# Side-chain substitutions in a minibinder against the arginine decarboxylase AaxB

The site on the bacterial pyruvoyl-dependent arginine decarboxylase AaxB posed a mixed chemical problem. A binder had to supply hydrogen-bond partners for the backbone of a β-strand while also covering nonpolar side chains on that strand and on the nearby helix and loops. A 69-residue minibinder served as the starting design. All structures and outcomes described here were predicted by computation, and none was measured in an experiment.

Target sequence: MMPTPELYTLVAAAAEGEKGLTAFDQALLKAGVGNVNLITVSSILPPGAEFVEELEIPPGSLLPIAYGSITSSQPGAIIAAAVAVGIGPDNNEYGVIMEFSGHCTRQEAEDEVKQMVTEAFQYRGRELKEIKVASVEHRVVRCGSVFAGIPLWYK

Starting binder sequence: QRWEIYVADPNQVENVVRQLVGPDHPDEVEIDRRDEGDTIYLYVSYRGRRFEAVWKADTRIMHVVEVPV

Structure prediction before any mutation:
């Protein structure tokens, strides 16, 4: 089984492409996660995971990541994606990750993920010390994609 | 056990499954691959365990699930 990740960061990017999948692929490249395979993880940040500003991930890796994305080919549409991680006061406890995307502004997506994290901690009866957020907004020209994610990795 | 993986290159689906199912012994993962149009089916055996995977070109998402023996 894959080992428990020890590091995390937050990324967000937007891109245009000729088709939905190429727009998405370009957004992944801009976010720094385009040359890897993405394995979707659930809403849990591993206990003790350390935040870093940037991750170095070898090409071809199998990357655990929580992410939100939306792609649109409607010219003029405003699309956004956001991710948030909630962290309690005890670094040895797990954190909670939430993601959101839609036809909305960046601020609307951020408000949504922050609310989702807050509710997740309230429901669990846990104190929320900090929320980290990454988000992006894009006005579609031809075919656009937005991506926001929390990649998890190893020391 | 089930997974959802974005795999951009259909030629990498077996390698991804090998790393996912048997990371310590990827060469012991046995895979029967069946391509049917824009869909790839994988039938996987590893140390008495069985998995099935489906990859679709329109999303590039592969779903992997462990199935009863």
């Amino acid at each position: 089984m894959m080992p428990t990740p020890e590091l995390y960061t937050l990324v967000a990017a937007a891109a245009e492409g000729e088709k939905g999948l190429t727009a998405f692929d370009q957004a992944l490249l801009k976010a720094g996660v385009g040359n890897v395979n993405l394995i979707t993880v659930s809403s849990i940040l591993p206990p003790g995971a350390e935040f870093v500003e940037e991750l170095e991930i070898p090409p071809g890796s199998l990357l655990p990541i929580a992410y939100g994305s939306i792609t649109s080919s409607q010219p003029g549409a405003i699309i956004a994606a956001a991710v948030a991680v909630g962290i309690g006061p005890d670094n040895n406890e797990y954190g909670v990750i939430m993601e959101f995307s839609g036809h909305c502004t960046r601020q609307e997506a951020e408000d949504e993920v922050k609310q989702m994290v807050t509710e997740a901690f309230q429901y669990r009866g846990r104190e929320l010390k900090e929320i980290k957020v990454a988000s992006v907004e894009h006005r579609v020209v031809r075919c656009g994609s937005v991506f926001a994610g929390i990649p998890l990795w190893y020391k | 056990q089930r997974w959802e993986i974005y795999v951009a290159d259909p030629n990498q689906v077996e390698n991804v499954v090998r790393q996912l199912v048997g990371p310590d012994h990827p060469d012991e993962v046995e895979i029967d691959r069946r391509d049917e149009g824009d869909t790839i089916y994988l039938y996987v055996s590893y140390r008495g365990r069985r998995f099935e995977a489906v990859w679709k070109a329109d999303t590039r998402i592969m779903h992997v699930v462990e199935v009863p023996v």

In the starting model, the binder's first strand paired with the target strand through backbone hydrogen bonds, from Glu4 to target Thr40 and from Tyr6 to target Leu38. Binder Trp3 and Ile5 rested on target Ile39, while the Tyr6 ring lay against target Phe24, Leu28 and Leu38. Beyond the strand, binder Val16, Leu20, Pro23 and Arg60 met target Asn37, Leu62, Met1 and Leu21, respectively. Each variant was made from, and compared with, the best design so far, termed the reference.

## Tyr6 to Trp

Changing binder Tyr6 to Trp was strongly disfavored by the calculation. The tyrosine had combined strand pairing with packing against target Phe24, Leu28 and Leu38, whereas the variant could not be placed reliably on the target. The larger indole may not have fitted this patch without disturbing the paired backbone.

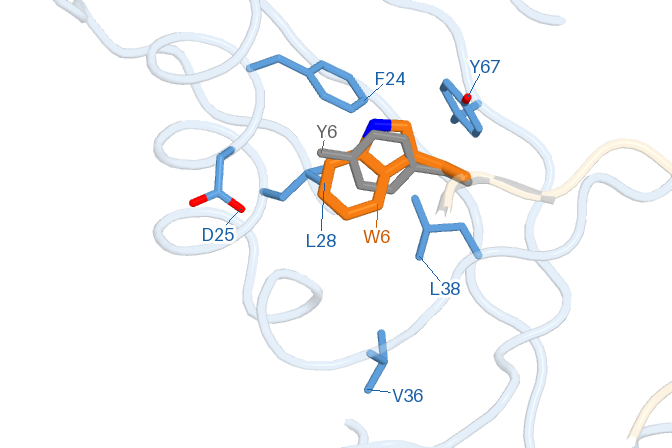
Binder Tyr6 to Trp, with the old side chain in gray, the new one in orange and target residues, including Phe24, Leu28 and Leu38, in blue. Dashes in these pictures mark polar contacts in a single prediction; the text follows the consensus of the predictions, so the two can differ.

## Ala57 to Leu

The variant carrying Ala57 to Leu, in a binder loop, ranked lower. Alanine had only grazed target Leu21, and leucine left the binding geometry uncertain. The loop may have had little room for a larger side chain.

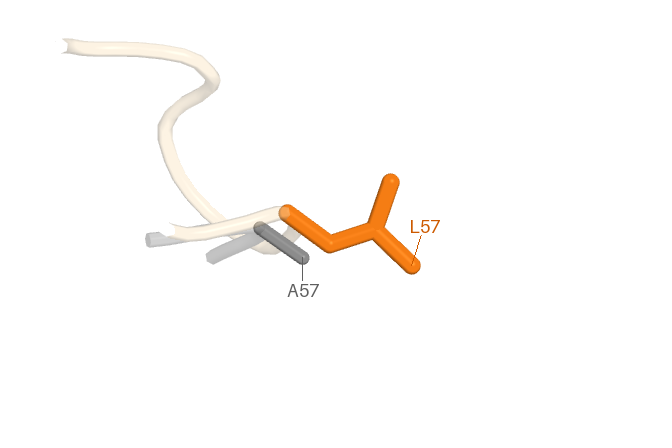
Binder Ala57 to Leu, with no target residue near enough to be drawn.

## Glu4 to Met and Thr59 to Phe

With Glu4 to Met and Thr59 to Phe together, the modelled interface deteriorated sharply. Binder Glu4 had hydrogen-bonded through its backbone to target Thr40, and loop residue Thr59 had lightly touched target Leu21. No dependable complex emerged with these more hydrophobic residues, and their effects could not be separated.

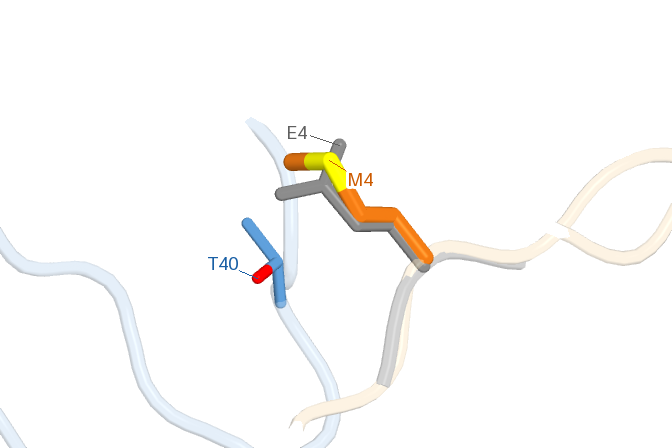
Binder Glu4 to Met beside target Thr40.

## Gln1 to Met and Asp27 to Asn

Combining Gln1 to Met with Asp27 to Asn was expected to reduce affinity. Neither binder loop residue had made a persistent contact with the target, yet the variant lacked a well-defined binding mode. The contacts did not explain this result.

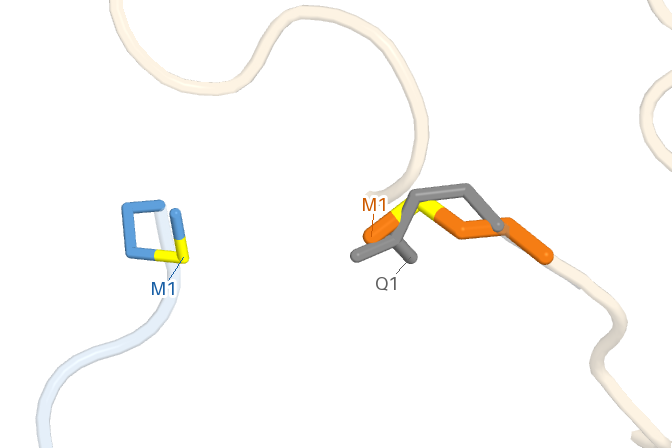
Binder Gln1 to Met near target Met1.

## Trp3 to Val

The substitution of Trp3 to Val, in the binder's first strand, ranked lower. Both residues packed against target Ile39, so the contact itself survived. The small, branched valine probably covered that side chain less fully than an aromatic ring did.

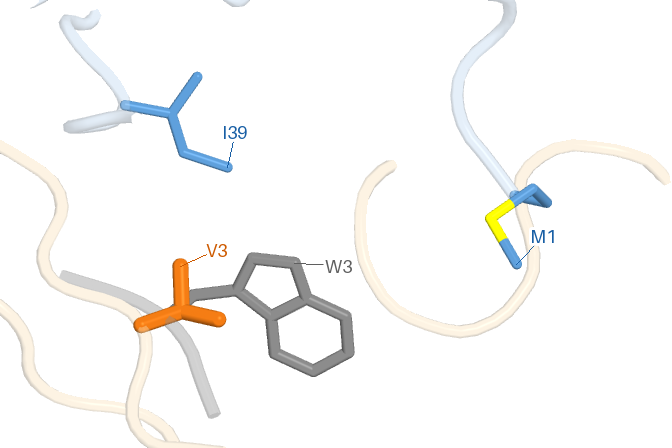
Binder Trp3 to Val with target Met1 and Ile39.

## Val7 to Arg

Val7 to Arg was expected to reduce affinity greatly. The valine, just past the binder's first strand, had made glancing contact with target Asn37, and the variant had no reliable placement. A long, charged side chain may have been hard to accommodate beside the nonpolar patch occupied by binder Tyr6.

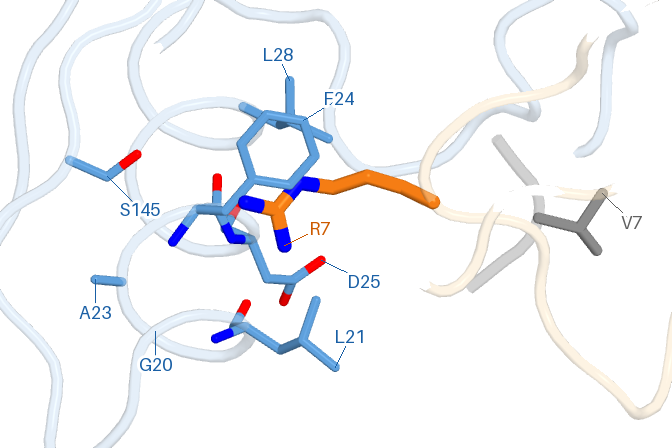
Binder Val7 to Arg, overlaid on the earlier design's pose, with target residues including Leu21, Phe24, Asp25 and Leu28.

## Arg60 to Ile

The calculation strongly disfavored Arg60 to Ile, in the binder's fifth strand. Arginine had lain against target Leu21, but with isoleucine the complex was poorly defined. Arginine offers a long, flexible hydrocarbon stem and a charged tip, and either may have mattered here.

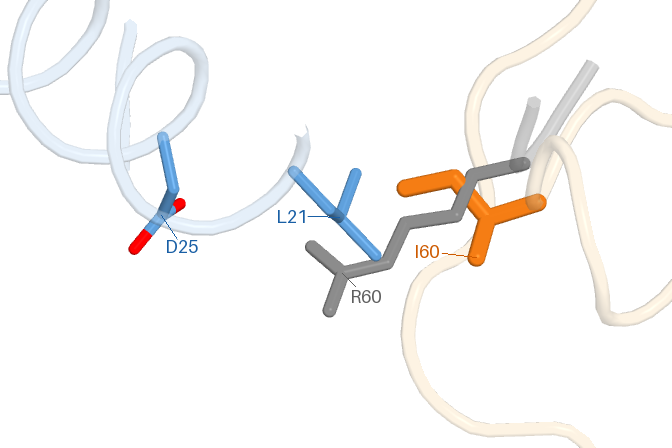
Binder Arg60 to Ile with target Leu21 and Asp25.

## Trp3 to Tyr

Trp3 to Tyr improved the modelled interface, and this variant replaced the starting design as the reference. The binder's tyrosine rested on target Ile39, as tryptophan had. Taken with the valine result, this suggested that a single aromatic ring suited the position, although the unchanged contact did not reveal why it surpassed the indole.

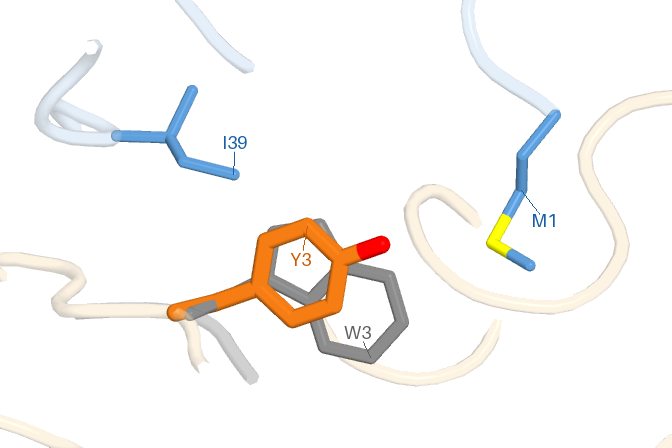
Binder Trp3 to Tyr with target Met1 and Ile39.

## Pro23 to Trp and Arg34 to Glu

The variant combining Pro23 to Trp and Arg34 to Glu ranked higher, and both substitutions were carried forward. In the reference, binder Pro23 had only brushed target Met1, whereas tryptophan extended from the loop to pack against target Met1, Met2, Pro3 and Tyr154. Position 34, in the binder's second strand, had no lasting target contact with either side chain. Elsewhere, binder Gln19 gained a hydrogen bond to the backbone of target Leu62, and binder Glu4 lost a hydrogen bond to target Thr40 while keeping its strand pairing.

A broad indole against methionine, proline and tyrosine was a plausible source of the gain. Neither substitution was tested alone, however, so a contribution from the charge reversal remained possible.

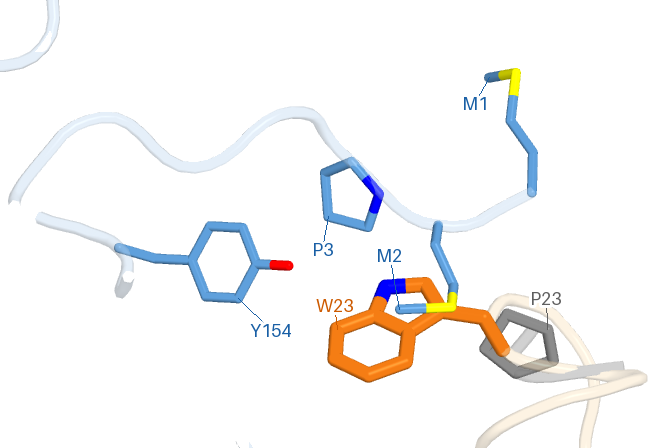
Binder Pro23 to Trp with target Met1, Met2, Pro3 and Tyr154.

## Ile5 to Thr and Asp58 to Glu

Introducing Ile5 to Thr with Asp58 to Glu gave a variant that ranked far lower. Binder Ile5 had packed against target Ile39, and loop residue Asp58 had made marginal contact with target Leu21. The variant yielded no trustworthy bound arrangement. Threonine keeps isoleucine's branching but is smaller and polar, which may have undermined the packing along the strand, though the change at position 58 could also have been responsible.

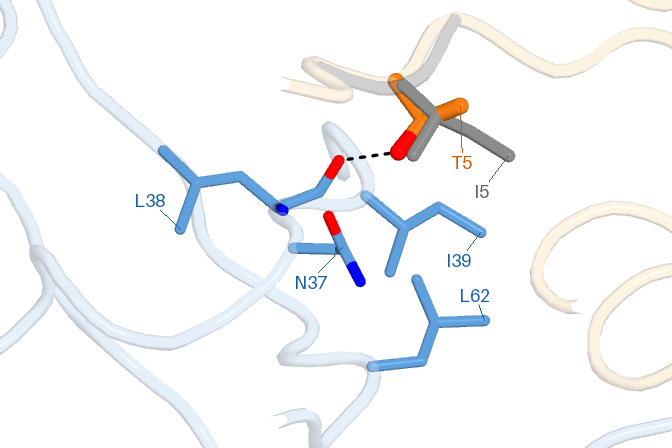
Binder Ile5 to Thr with target Asn37, Leu38, Ile39 and Leu62.

## Gln19 to His

After the change of Gln19 to His, the modelled interface deteriorated markedly. From the binder's first helix, glutamine had hydrogen-bonded to the backbone of target Gly60 and Leu62 and packed against Leu62. Histidine kept only a faint contact with Leu62, and binder Trp23 also lost its packing against target Tyr154. The shorter, more rigid side chain apparently could not reach the loop backbone as the flexible amide had.

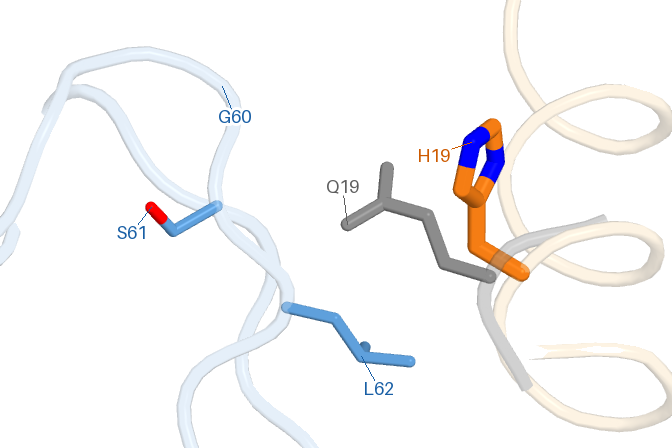
Binder Gln19 to His with target Gly60, Ser61 and Leu62.

## Tyr3 to Phe

Tyr3 to Phe left the predicted affinity essentially unchanged, and the reference kept tyrosine. Both binder rings lay against target Ile39. Because they differ only by a hydroxyl group, the ring itself appeared to provide the useful interaction.

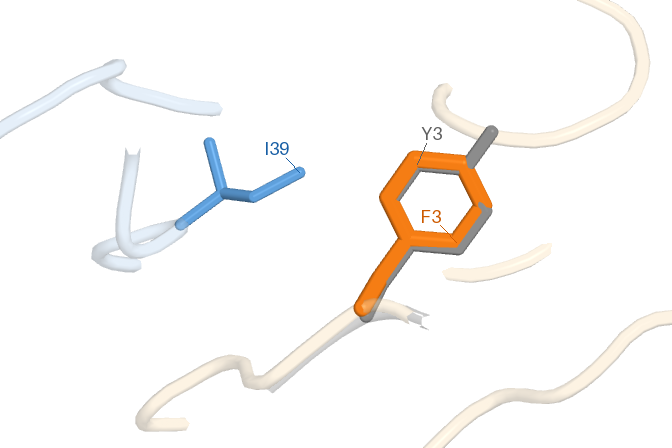
Binder Tyr3 to Phe beside target Ile39.

## Val16 to Ala

Val16 to Ala was strongly favored by the calculation and became part of the reference. Alanine, in the binder's first helix, retained valine's contact with target Asn37, and new contacts formed around it. Binder Ile5 now reached target Leu62, binder Asn15 hydrogen-bonded to the backbone of target Gly60, and binder Gln19 packed against target Ser61. Trimming the side chain probably let the helix settle closer to the target loop, and alanine's greater helix propensity may also have helped.

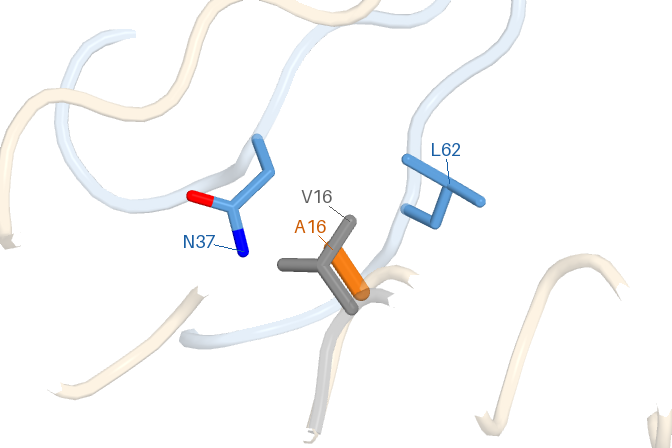
Binder Val16 to Ala with target Asn37 and Leu62.

## Ile5 to Leu

The Ile5 to Leu variant ranked about level with the reference, so isoleucine was retained. Leucine preserved the binder's contacts with target Ile39 and Leu62. At this size, nonpolar character seemed to matter more than the position of the branch.

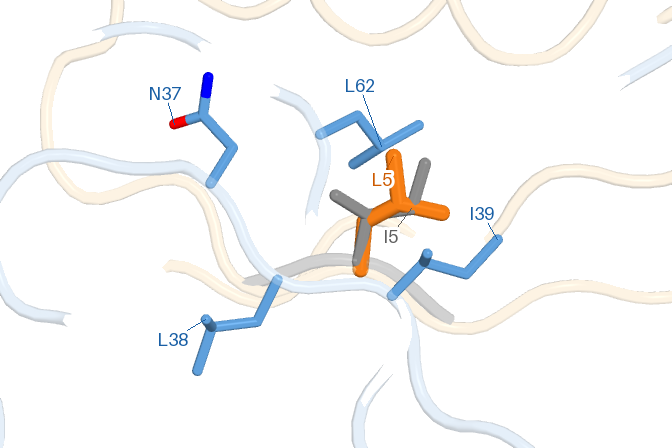
Binder Ile5 to Leu with target Asn37, Leu38, Ile39 and Leu62.

## Arg60 to Ile in the updated reference

Arg60 to Ile, now made in the updated reference, was expected to reduce affinity substantially. Isoleucine still met target Leu21, but binder Tyr6 lost its packing against target Phe24, Leu28 and Leu38, and instead packed against and hydrogen-bonded to target Tyr67. Binder Leu20 also gained contact with target Met1.

The new contacts evidently did not compensate for those lost. Together with the earlier result at this position, the shift suggested that arginine helped maintain the orientation that seated Tyr6 on its nonpolar patch.

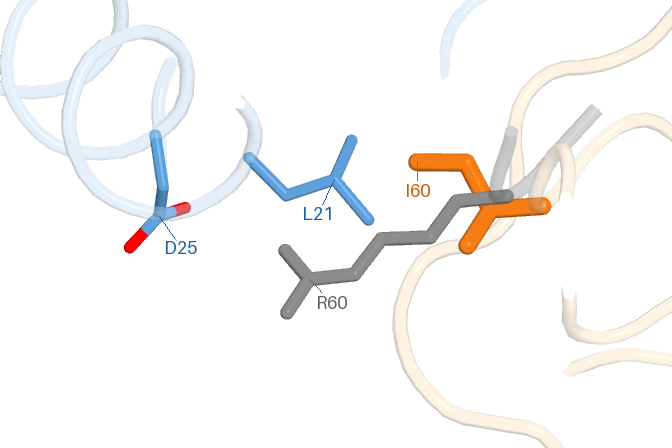
Binder Arg60 to Ile near target Leu21 and Asp25.

## Glu4 to Met and Trp23 to Lys

Pairing Glu4 to Met with Trp23 to Lys was heavily disfavored. Binder Glu4 had paired with the backbone of target Thr40, and binder Trp23 had covered target Met2, Pro3 and Tyr154. The variant could not be positioned with confidence. Lysine would be a poor replacement for a flat ring on that largely nonpolar surface, but Glu4 to Met had also appeared in an earlier disfavored pair, so the cause remained unresolved.

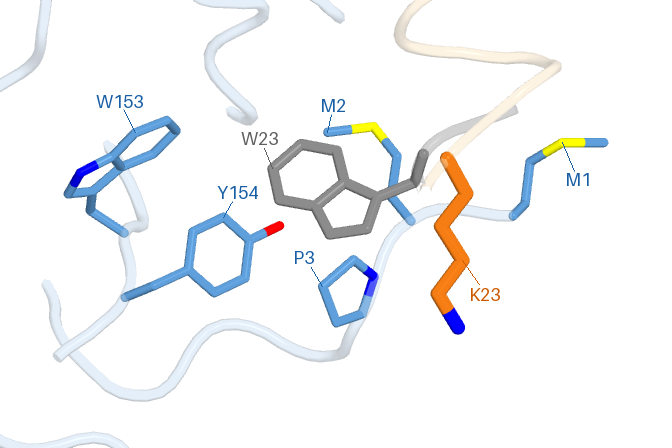
Binder Trp23 to Lys with target Met1, Met2, Pro3, Trp153 and Tyr154.

## The resulting design and the preferences of the site

The best design overall carried Trp3 to Tyr, Val16 to Ala, Pro23 to Trp and Arg34 to Glu. It ranked far higher than the starting design, and its interface was predicted with confidence.

Final binder sequence: QRYEIYVADPNQVENAVRQLVGWDHPDEVEIDREDEGDTIYLYVSYRGRRFEAVWKADTRIMHVVEVPV

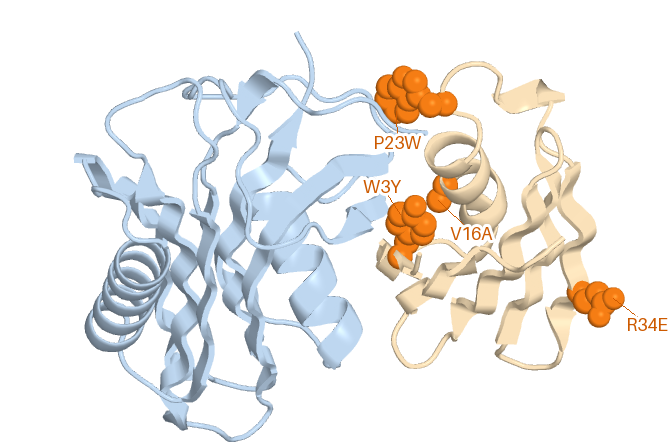
The whole final complex, with the target in pale blue, the binder in pale orange and the side chains that differ from the start as orange spheres.

The predictions favored a binder whose first strand paired with target Thr40 and Leu38 through the backbone at positions 4 and 6. Along that strand, they preferred Tyr or Phe at position 3 against target Ile39, Ile or Leu at position 5 against target Ile39 and Leu62, and Tyr at position 6 against target Phe24, Leu28 and Leu38. On the binder's helix, they favored a small alanine at position 16, with the amides of Asn15 and Gln19 bonding to the backbone of the target loop at Gly60 and Leu62. The favored interface also included a broad aromatic residue at binder position 23, over target Met2, Pro3 and Tyr154, and arginine at position 60 beside target Leu21.

The calculations disfavored bulkier replacements at binder positions 6, 7 and 57 (Trp, Arg and Leu, respectively), as well as valine at position 3, histidine at position 19 and isoleucine at position 60. They also argued against polar residues at positions 5 and 23 and methionine at position 4, although that evidence came only from paired substitutions.